# An antibody Fv against a Halobium DUF433 protein

Target, a DUF433 domain-containing protein from Halobium: MSRIVHTPEPTVAGTDVTVREVIYAYDFLKYGPEDIAHKHDVSVADVEAALAYYYEHRGEFVPTPAEAVG

Starting Fv: VH: QVQLQESGPGLVKPSETLSLTCTVSGGSFSGKLWSWIRQPPGKGLEWIGYIAAEGHTNYNPSLKSRVTISVDTAKNQFSLNLNSVTAADTAVYYCARATLVITRSGLIGIPFYVWGQGTPVTVSS VL: DIVMTQSPLSLPVTPGEPASMSCRSSQSLVRLGGNQKLDWYLQKPGQSPQLLIYLASIRASGVSDRFSGSGSGTNFTLKISRVEAEDVGVYYCMQDYTASSTFGPGTKVDIK

In silico complex, binder last:
Amino acid sequence: MSRIVHTPEPTVAGTDVTVREVIYAYDFLKYGPEDIAHKHDVSVADVEAALAYYYEHRGEFVPTPAEAVG
Amino acid sequence: QVQLQESGPGLVKPSETLSLTCTVSGGSFSGKLWSWIRQPPGKGLEWIGYIAAEGHTNYNPSLKSRVTISVDTAKNQFSLNLNSVTAADTAVYYCARATLVITRSGLIGIPFYVWGQGTPVTVSS
Amino acid sequence: DIVMTQSPLSLPVTPGEPASMSCRSSQSLVRLGGNQKLDWYLQKPGQSPQLLIYLASIRASGVSDRFSGSGSGTNFTLKISRVEAEDVGVYYCMQDYTASSTFGPGTKVDIK
């Protein structure tokens, strides 16, 4: 069963928690997976799947730079 | 261009609360970590804590019981309160900013690239 | 708690020659995805700290290519290929692995 779905951006299945939100909390705020899971009311396995998805698909998270050239 | 400026009293009496404000000019508050770092005379740097624009905070465990960092986005400010000070809290206090950027390699946090000038604080009777 | 140590604590240098200093963490600073969450700062006399290197090896904007960083999870090195007089100051490493960042004690670089 896929834990990450596109709605349209990558999202934890059955929730509105995006992969982008998970990586923000993990890499920038430096929370651990347990704290992220608790804060967003998802499982630790969901958080780990979102992180794995991000690091395997970094190109999908390039900003929507259609608004910027420069 | 983003600039940070610390302000507050340079002298605080023991057992009182040290209160400092960092005024931010330029740039937005979102996507940043707003931090306080201090340096006692002749000693190294000590991280105090950060606040994100949405209110998430983290503090140095050795200071956590005495520290509160807050943000006022309407005033473009974030603040440090340090309770129950002693002579050991005498230091230069810096504010600094970390920024999240999006690169070809993904989302990357750039740590403290922007610093204030620092403000000396003495704790003395 | 992540303990950061630096060696040497004092590093006399001669302009024109290379210099090297070390930073060690009490645990691995490698996060998922391979990033090594170790930063280097220089504090010149009388100045605020300035970022030199982040993610162990990435030079910050405006930093001379004479500076380079490397790391192996718990052992990190900052190198200056050719020391200049303006490089005098205290070099701090900082772990950015946990939300509770920790600086090392610093390496003071002085001209011999």
């Amino acid at each position: 069963m896929s834990r990450i779905v596109h709605t349209p951006e990558p999202t934890v299945a059955g929730t509105d928690v995006t992969v982008r939100e998970v990586i923000y909390a993990y890499d920038f705020l430096k929370y651990g997976p347990e704290d992220i899971a608790h804060k967003h009311d998802v499982s630790v396995a969901d958080v780990e799947a979102a992180l794995a998805y991000y690091y395997e698909h970094r190109g999908e998270f390039v900003p929507t730079p259609a608004e910027a050239v420069g | 261009q983003v600039q940070l400026q610390e302000s507050g009293p340079g002298l605080v009496k023991p057992s009182e609360t040290l209160s400092l404000t960092c005024t931010v000019s330029g740039g937005s508050f979102s996507g940043k970590l707003w931090s306080w770092i201090r340096q006692p005379p002749g000693k190294g740097l000590e991280w105090i804590g950060y606040i994100a624009a949405e209110g998430h905070t983290n503090y140095n465990p050795s200071l956590k019981s005495r520290v509160t960092i807050s943000v006022d986005t309407a005033k473009n400010q974030f603040s440090l309160n340090l309770n129950s000070v002693t002579a050991a809290d005498t230091a230069v206090y810096y504010c600094a900013r970390a920024t999240l950027v999006i690169t070809r390699s993904g989302l990357i946090g750039i740590p403290f690239y922007v610093w204030g000038q620092g403000t000396p604080v003495t704790v003395s009777s | 708690d992540i303990v950061m140590t630096q060696s040497p604590l004092s590093l006399p240098v001669t302009p024109g020659e290379p210099a090297s200093m070390s930073c060690r963490s009490s645990q691995s600073l490698v996060r998922l995805g391979g990033n090594q969450k170790l930063d280097w700062y220089l504090q010149k006399p009388g100045q605020s700290p300035q970022l030199l290197i982040y993610l162990a090896s990435i030079r910050a904007s405006g930093v001379s290519d004479r500076f380079s960083g490397s790391g192996s999870g718990t052992n990190f090195t900052l190198k200056i290929s050719r020391v200049e007089a303006e490089d005098v100051g205290v070099y701090y490493c900082m772990q950015d692995y946990t939300a509770s960042s920790t600086f090392g004690p610093g390496t003071k670089v002085d001209i011999k």

The starting site covered helical target residues, including Tyr24, Tyr26, Asp27, Phe28, Tyr54 and Tyr55, and loop residues such as Lys30 and Pro63. Binder residues are labelled VH or VL and numbered sequentially along each chain; unlabelled residues are the target's.

All structures and outcomes were computed, not measured. Each candidate was compared with the parent sequence, the best design up to that point.

## The helix around Tyr24 and Tyr26

In the VL p.Arg31Trp variant, the predicted interaction was weakened. The arginine had rested against Tyr26 and hydrogen-bonded to the backbones of Tyr26 and Lys30. The variant could not be placed reliably on the target, leaving the cause uncertain.

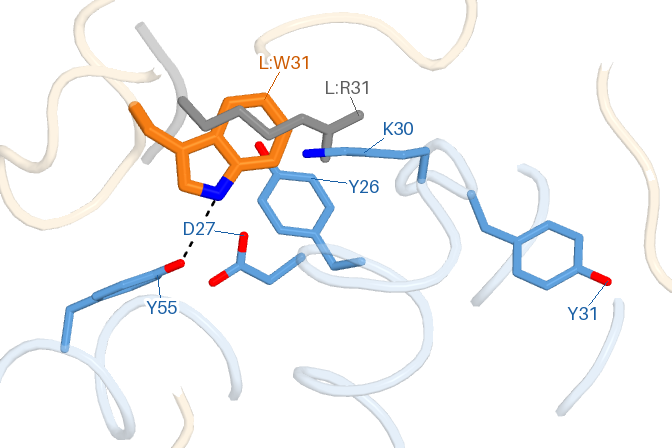
VL p.Arg31Trp near Tyr26, Asp27 and Lys30, with the old side chain gray, the new one orange and target residues blue. Dashes in these pictures mark polar contacts in a single prediction; the text follows the consensus of the predictions, so the two can differ.

According to the prediction, VH p.Leu100Phe made the binder better at holding the target. Phenylalanine kept leucine's contacts with Tyr24 and Phe28 and also reached Ile23, its broad ring probably covering this hydrophobic patch more fully. The candidate became the parent sequence.

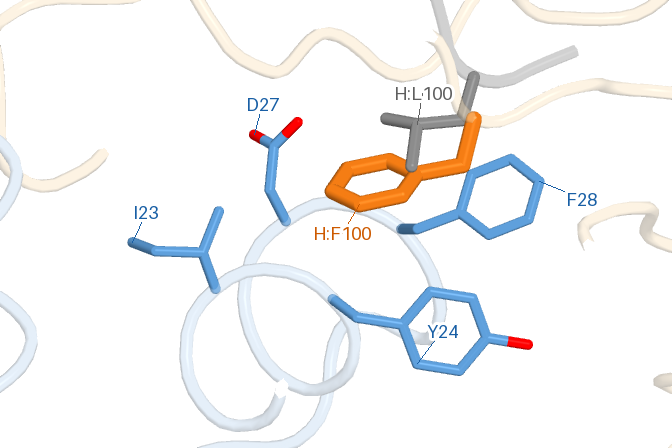
VH p.Leu100Phe with Ile23, Tyr24 and Phe28.

Together, VH p.Gly31Tyr and VH p.Ile108Leu likely favored complex formation. Both original residues had only grazed the target. In a shifted pose, the tyrosine lay against Tyr24 and hydrogen-bonded to Glu21, while the leucine met Ile23, Asp27, Tyr54 and Tyr55. Either could have supplied the gain, and both were carried forward.

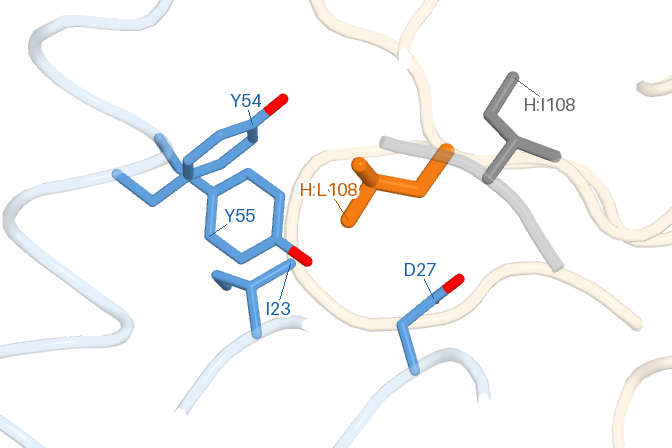
VH p.Ile108Leu with Ile23, Asp27, Tyr54 and Tyr55.

## CDR-H3 and the neighboring VH loops

In terms of predicted binding, VH p.Ser105Tyr was neither a gain nor a loss. Both side chains merely brushed Arg58, so the ring apparently found little to engage. It was not retained.

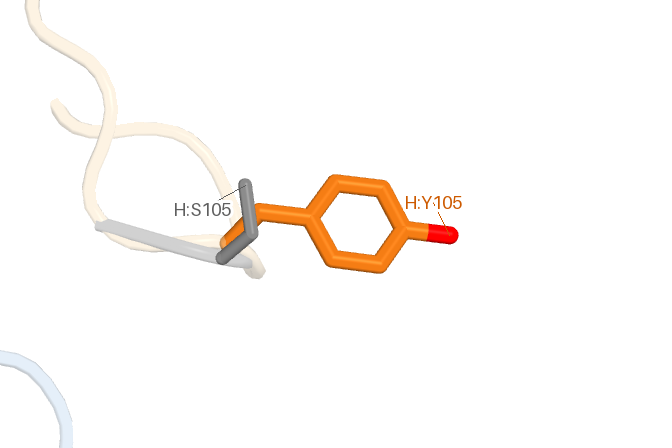
VH p.Ser105Tyr, with no target residue close enough to be drawn.

In the VH p.Ile102Asn variant, the modelled interaction was preserved. The pose shifted and contact with Pro63 remained, while backbone hydrogen bonds to Thr64 gave way to bonds with Arg20 and the Phe61 backbone. The exchange seemed even, and the parent sequence stood.

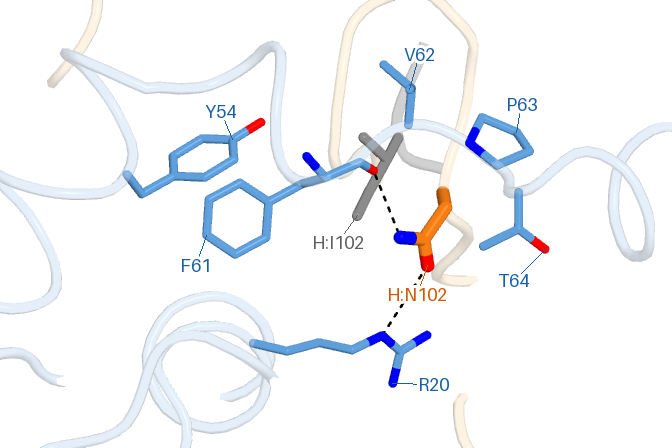
VH p.Ile102Asn with Arg20, Phe61, Pro63 and Thr64.

The prediction for VH p.His56Phe with VH p.Thr99Asp was a poorer hold on the target. Phenylalanine touched the target's Tyr31 and Lys39 but could not reproduce histidine's hydrogen bonds to that tyrosine and the Leu29 backbone. Aspartate largely gave up threonine's packing against Val69. Either loss could have been responsible.

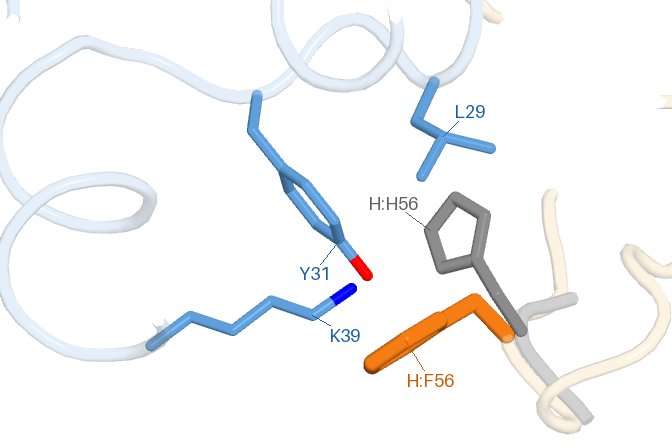
VH p.His56Phe with the target's Leu29, Tyr31 and Lys39.

VH p.Phe100Val likely disfavored complex formation, and strongly so. Valine touched Phe28 and Ala66 but lost Ile23 and Tyr24, probably being too short to span the patch. The backbone bonds from VH Ile102 to Thr64 also disappeared.

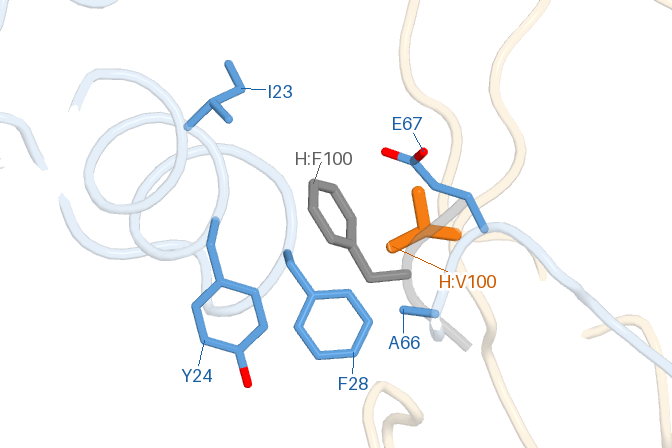
VH p.Phe100Val with Ile23, Tyr24, Phe28 and Ala66.

For computed binding, VH p.Gly106Lys was a step backward. The glycine backbone had hydrogen-bonded to Tyr54; lysine made no lasting contact, and VH Leu108 lost Ile23 and Asp27. The loop may have needed glycine's conformational freedom.

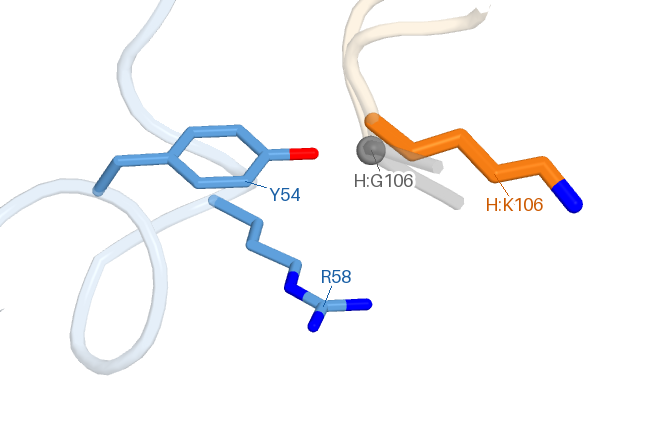
VH p.Gly106Lys with Tyr54 and Arg58.

With VH p.Ala98Val, the predicted interaction was weakened. Valine pressed against Phe28, which alanine had only skimmed, but VL Arg31 lost its salt bridge to Asp27 and its packing against Lys30. Added bulk may have disturbed the fit elsewhere.

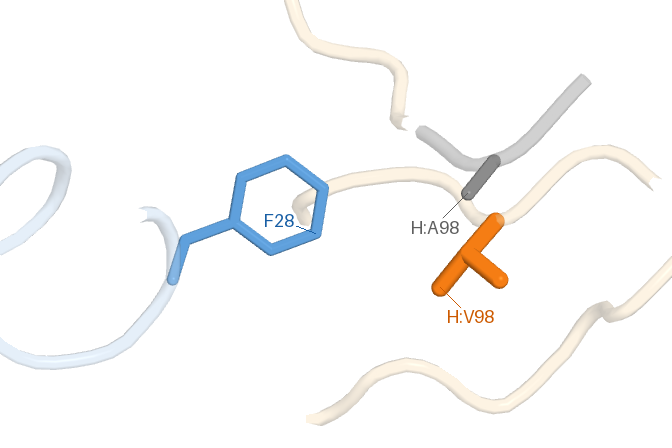
VH p.Ala98Val with Phe28.

According to the prediction, the reversion VH p.Phe100Leu made the binder far worse at holding the target. Leucine kept Tyr24 and Phe28 but lost Ile23, the pose shifted, and VH His56 lost its hydrogen bonds. Neither aliphatic side chain tested here reached Ile23, suggesting that the ring's reach mattered.

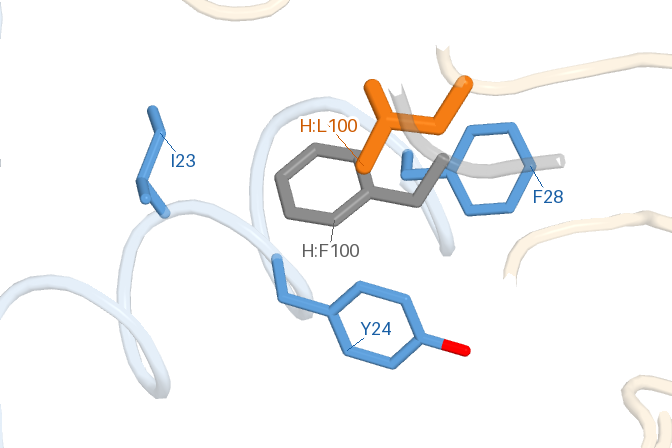
VH p.Phe100Leu with Ile23, Tyr24 and Phe28.

Combining VH p.Tyr31Lys and VH p.Glu54Arg likely disfavored complex formation by a wide margin. Lysine lost tyrosine's bond to Glu21 and most of its contact with Tyr24. Arginine found no stable partner where glutamate had lightly touched Tyr24 and Leu29. Flexible cations may have suited this aromatic surface poorly, although their effects were not separated.

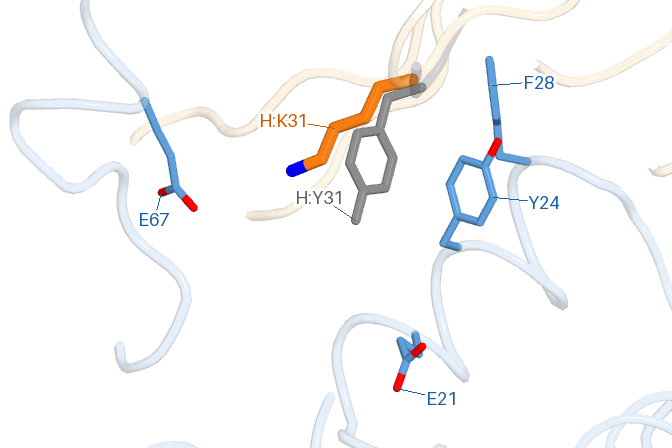
VH p.Tyr31Lys with Glu21, Tyr24 and Phe28.

## The helix bearing Tyr54, Tyr55 and Arg58

In terms of predicted binding, VH p.Leu107Arg was level with the parent sequence and was not adopted. Leucine had grazed Arg58, and arginine only grazed Tyr54 and Arg58, consistent with a tolerant, peripheral position.

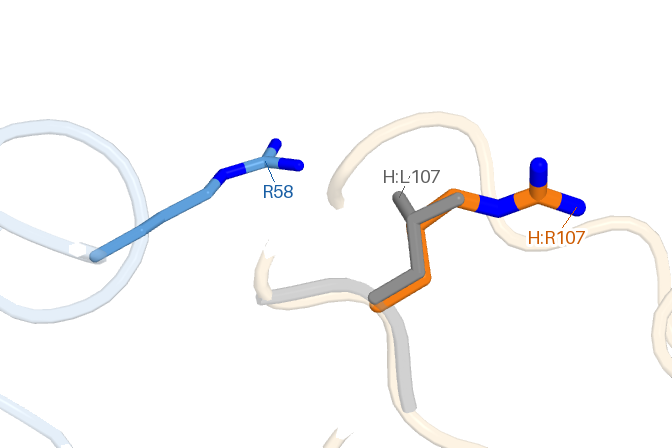
VH p.Leu107Arg with Arg58.

In the VL p.Gly33Ala variant, the computed interaction was preserved. The backbone bond to Arg58 survived and the methyl group met Tyr54 and Tyr55, but VL Leu32 lost its contacts with Tyr55. These changes may have cancelled, and glycine stayed.

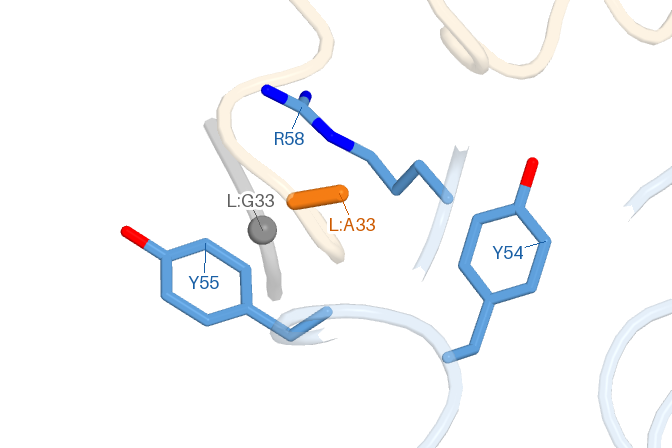
VL p.Gly33Ala with Tyr54, Tyr55 and Arg58.

VH p.Leu108Ile with VL p.Thr98Ser was predicted to make the binder no better or worse at holding the target. Isoleucine lost leucine's contacts with Ile23, Asp27, Tyr54 and Tyr55, while serine, like threonine, hardly reached Lys30. New packing elsewhere, including VH Ile102 against Arg20, may have compensated. Neither mutation was kept, and the result hinted that VH Leu108 was not essential.

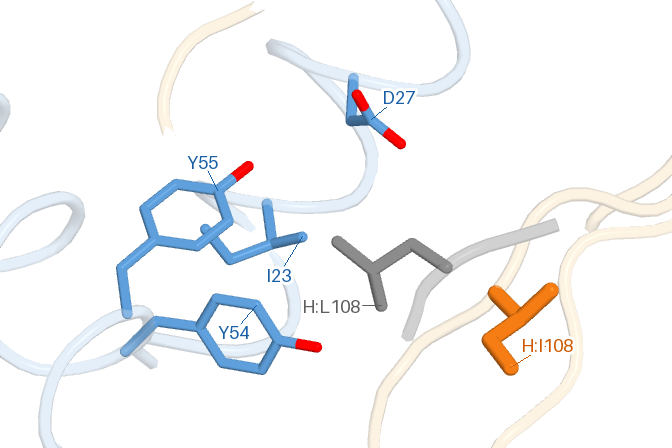
VH p.Leu108Ile with Ile23, Asp27, Tyr54 and Tyr55.

The pair VH p.Val114Thr and VL p.Gly33Ser likely disfavored complex formation. Threonine lost valine's contact with Gly70, and serine traded glycine's backbone bond to Arg58 for a bond to Asp27 and contact with Tyr54. The pose shifted and CDR-H3 lost contacts with Thr64 and Val69, but neither mutation could be singled out.

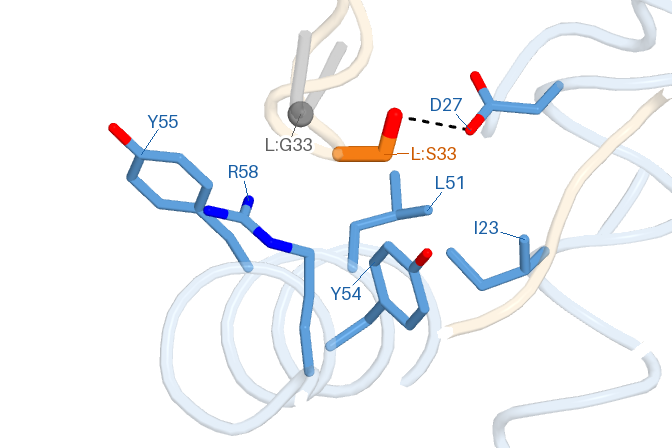
VL p.Gly33Ser with Asp27, Tyr54 and Arg58.

In terms of predicted binding, VL p.Gly34Val was an improvement over the parent sequence. Glycine had scarcely reached Arg58, whereas valine nestled against both Tyr55 and Arg58. This added nonpolar contact plausibly outweighed the backbone hydrogen bonds lost by VL Leu32 and VL Gly33. The mutation was carried forward.

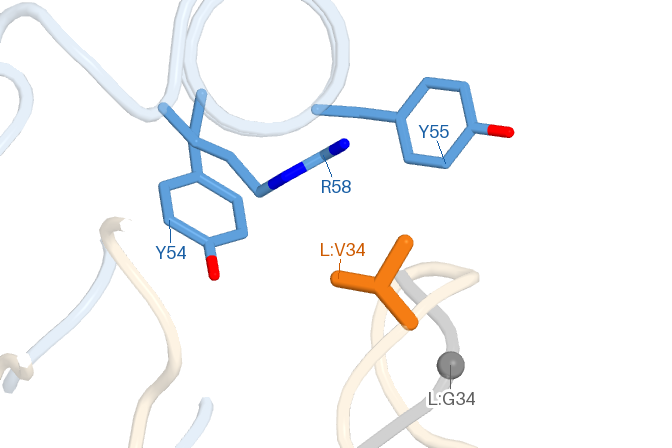
VL p.Gly34Val with Tyr54, Tyr55 and Arg58.

In the VH p.Leu108Tyr variant, the predicted interaction was greatly weakened. Leucine had sat against Ile23, Asp27 and Tyr54, but tyrosine made no persistent contact. The pose shifted, and bonds to Thr64 and Val69 were lost. Since isoleucine had also lost contact without an evident penalty, the ring's bulk was the more probable cause.

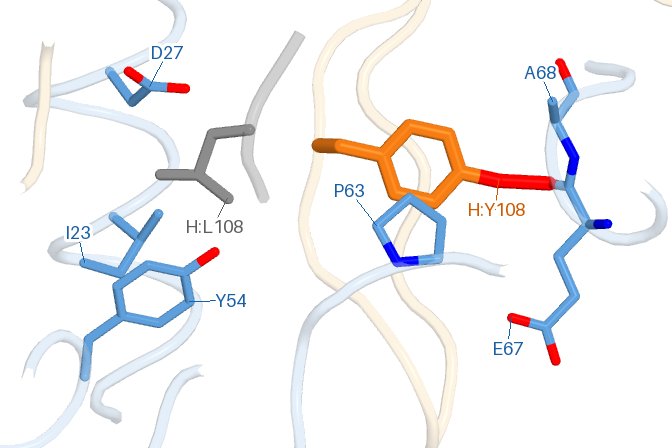
VH p.Leu108Tyr with Ile23, Asp27 and Tyr54.

## What the interface favored

The best design carried VH p.Gly31Tyr, VH p.Leu100Phe, VH p.Ile108Leu and VL p.Gly34Val. Its interface was modelled with confidence, and it was predicted to bind far better than the starting Fv.

Final Fv: VH: QVQLQESGPGLVKPSETLSLTCTVSGGSFSYKLWSWIRQPPGKGLEWIGYIAAEGHTNYNPSLKSRVTISVDTAKNQFSLNLNSVTAADTAVYYCARATFVITRSGLLGIPFYVWGQGTPVTVSS VL: DIVMTQSPLSLPVTPGEPASMSCRSSQSLVRLGVNQKLDWYLQKPGQSPQLLIYLASIRASGVSDRFSGSGSGTNFTLKISRVEAEDVGVYYCMQDYTASSTFGPGTKVDIK

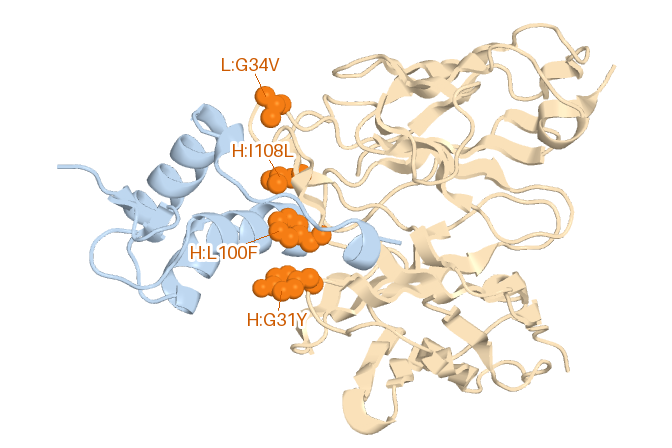
The final complex, with the target pale blue, the binder pale orange and side chains that differ from the start shown as orange spheres.

The predictions most clearly favored phenylalanine at VH 100, spanning Ile23, Tyr24 and Phe28, and a compact hydrophobic side chain, valine, at VL 34 against Tyr55 and Arg58. Tyrosine at VH 31 and leucine at VH 108 were favored as a pair. Polar contacts appeared worth keeping too: VL Arg31 beside Tyr26 and Asp27, the VH Gly106 backbone at Tyr54 and, less certainly, VH His56 at Leu29 and the target's Tyr31.

VH 102, VH 105, VH 107 and VL 33 each tolerated a single mutation without predicted gain. The predictions argued against smaller aliphatic residues at VH 100, added bulk at VH 98, lysine at VH 106, tyrosine at VH 108, tryptophan at VL 31, and paired positive charges at VH 31 and VH 54.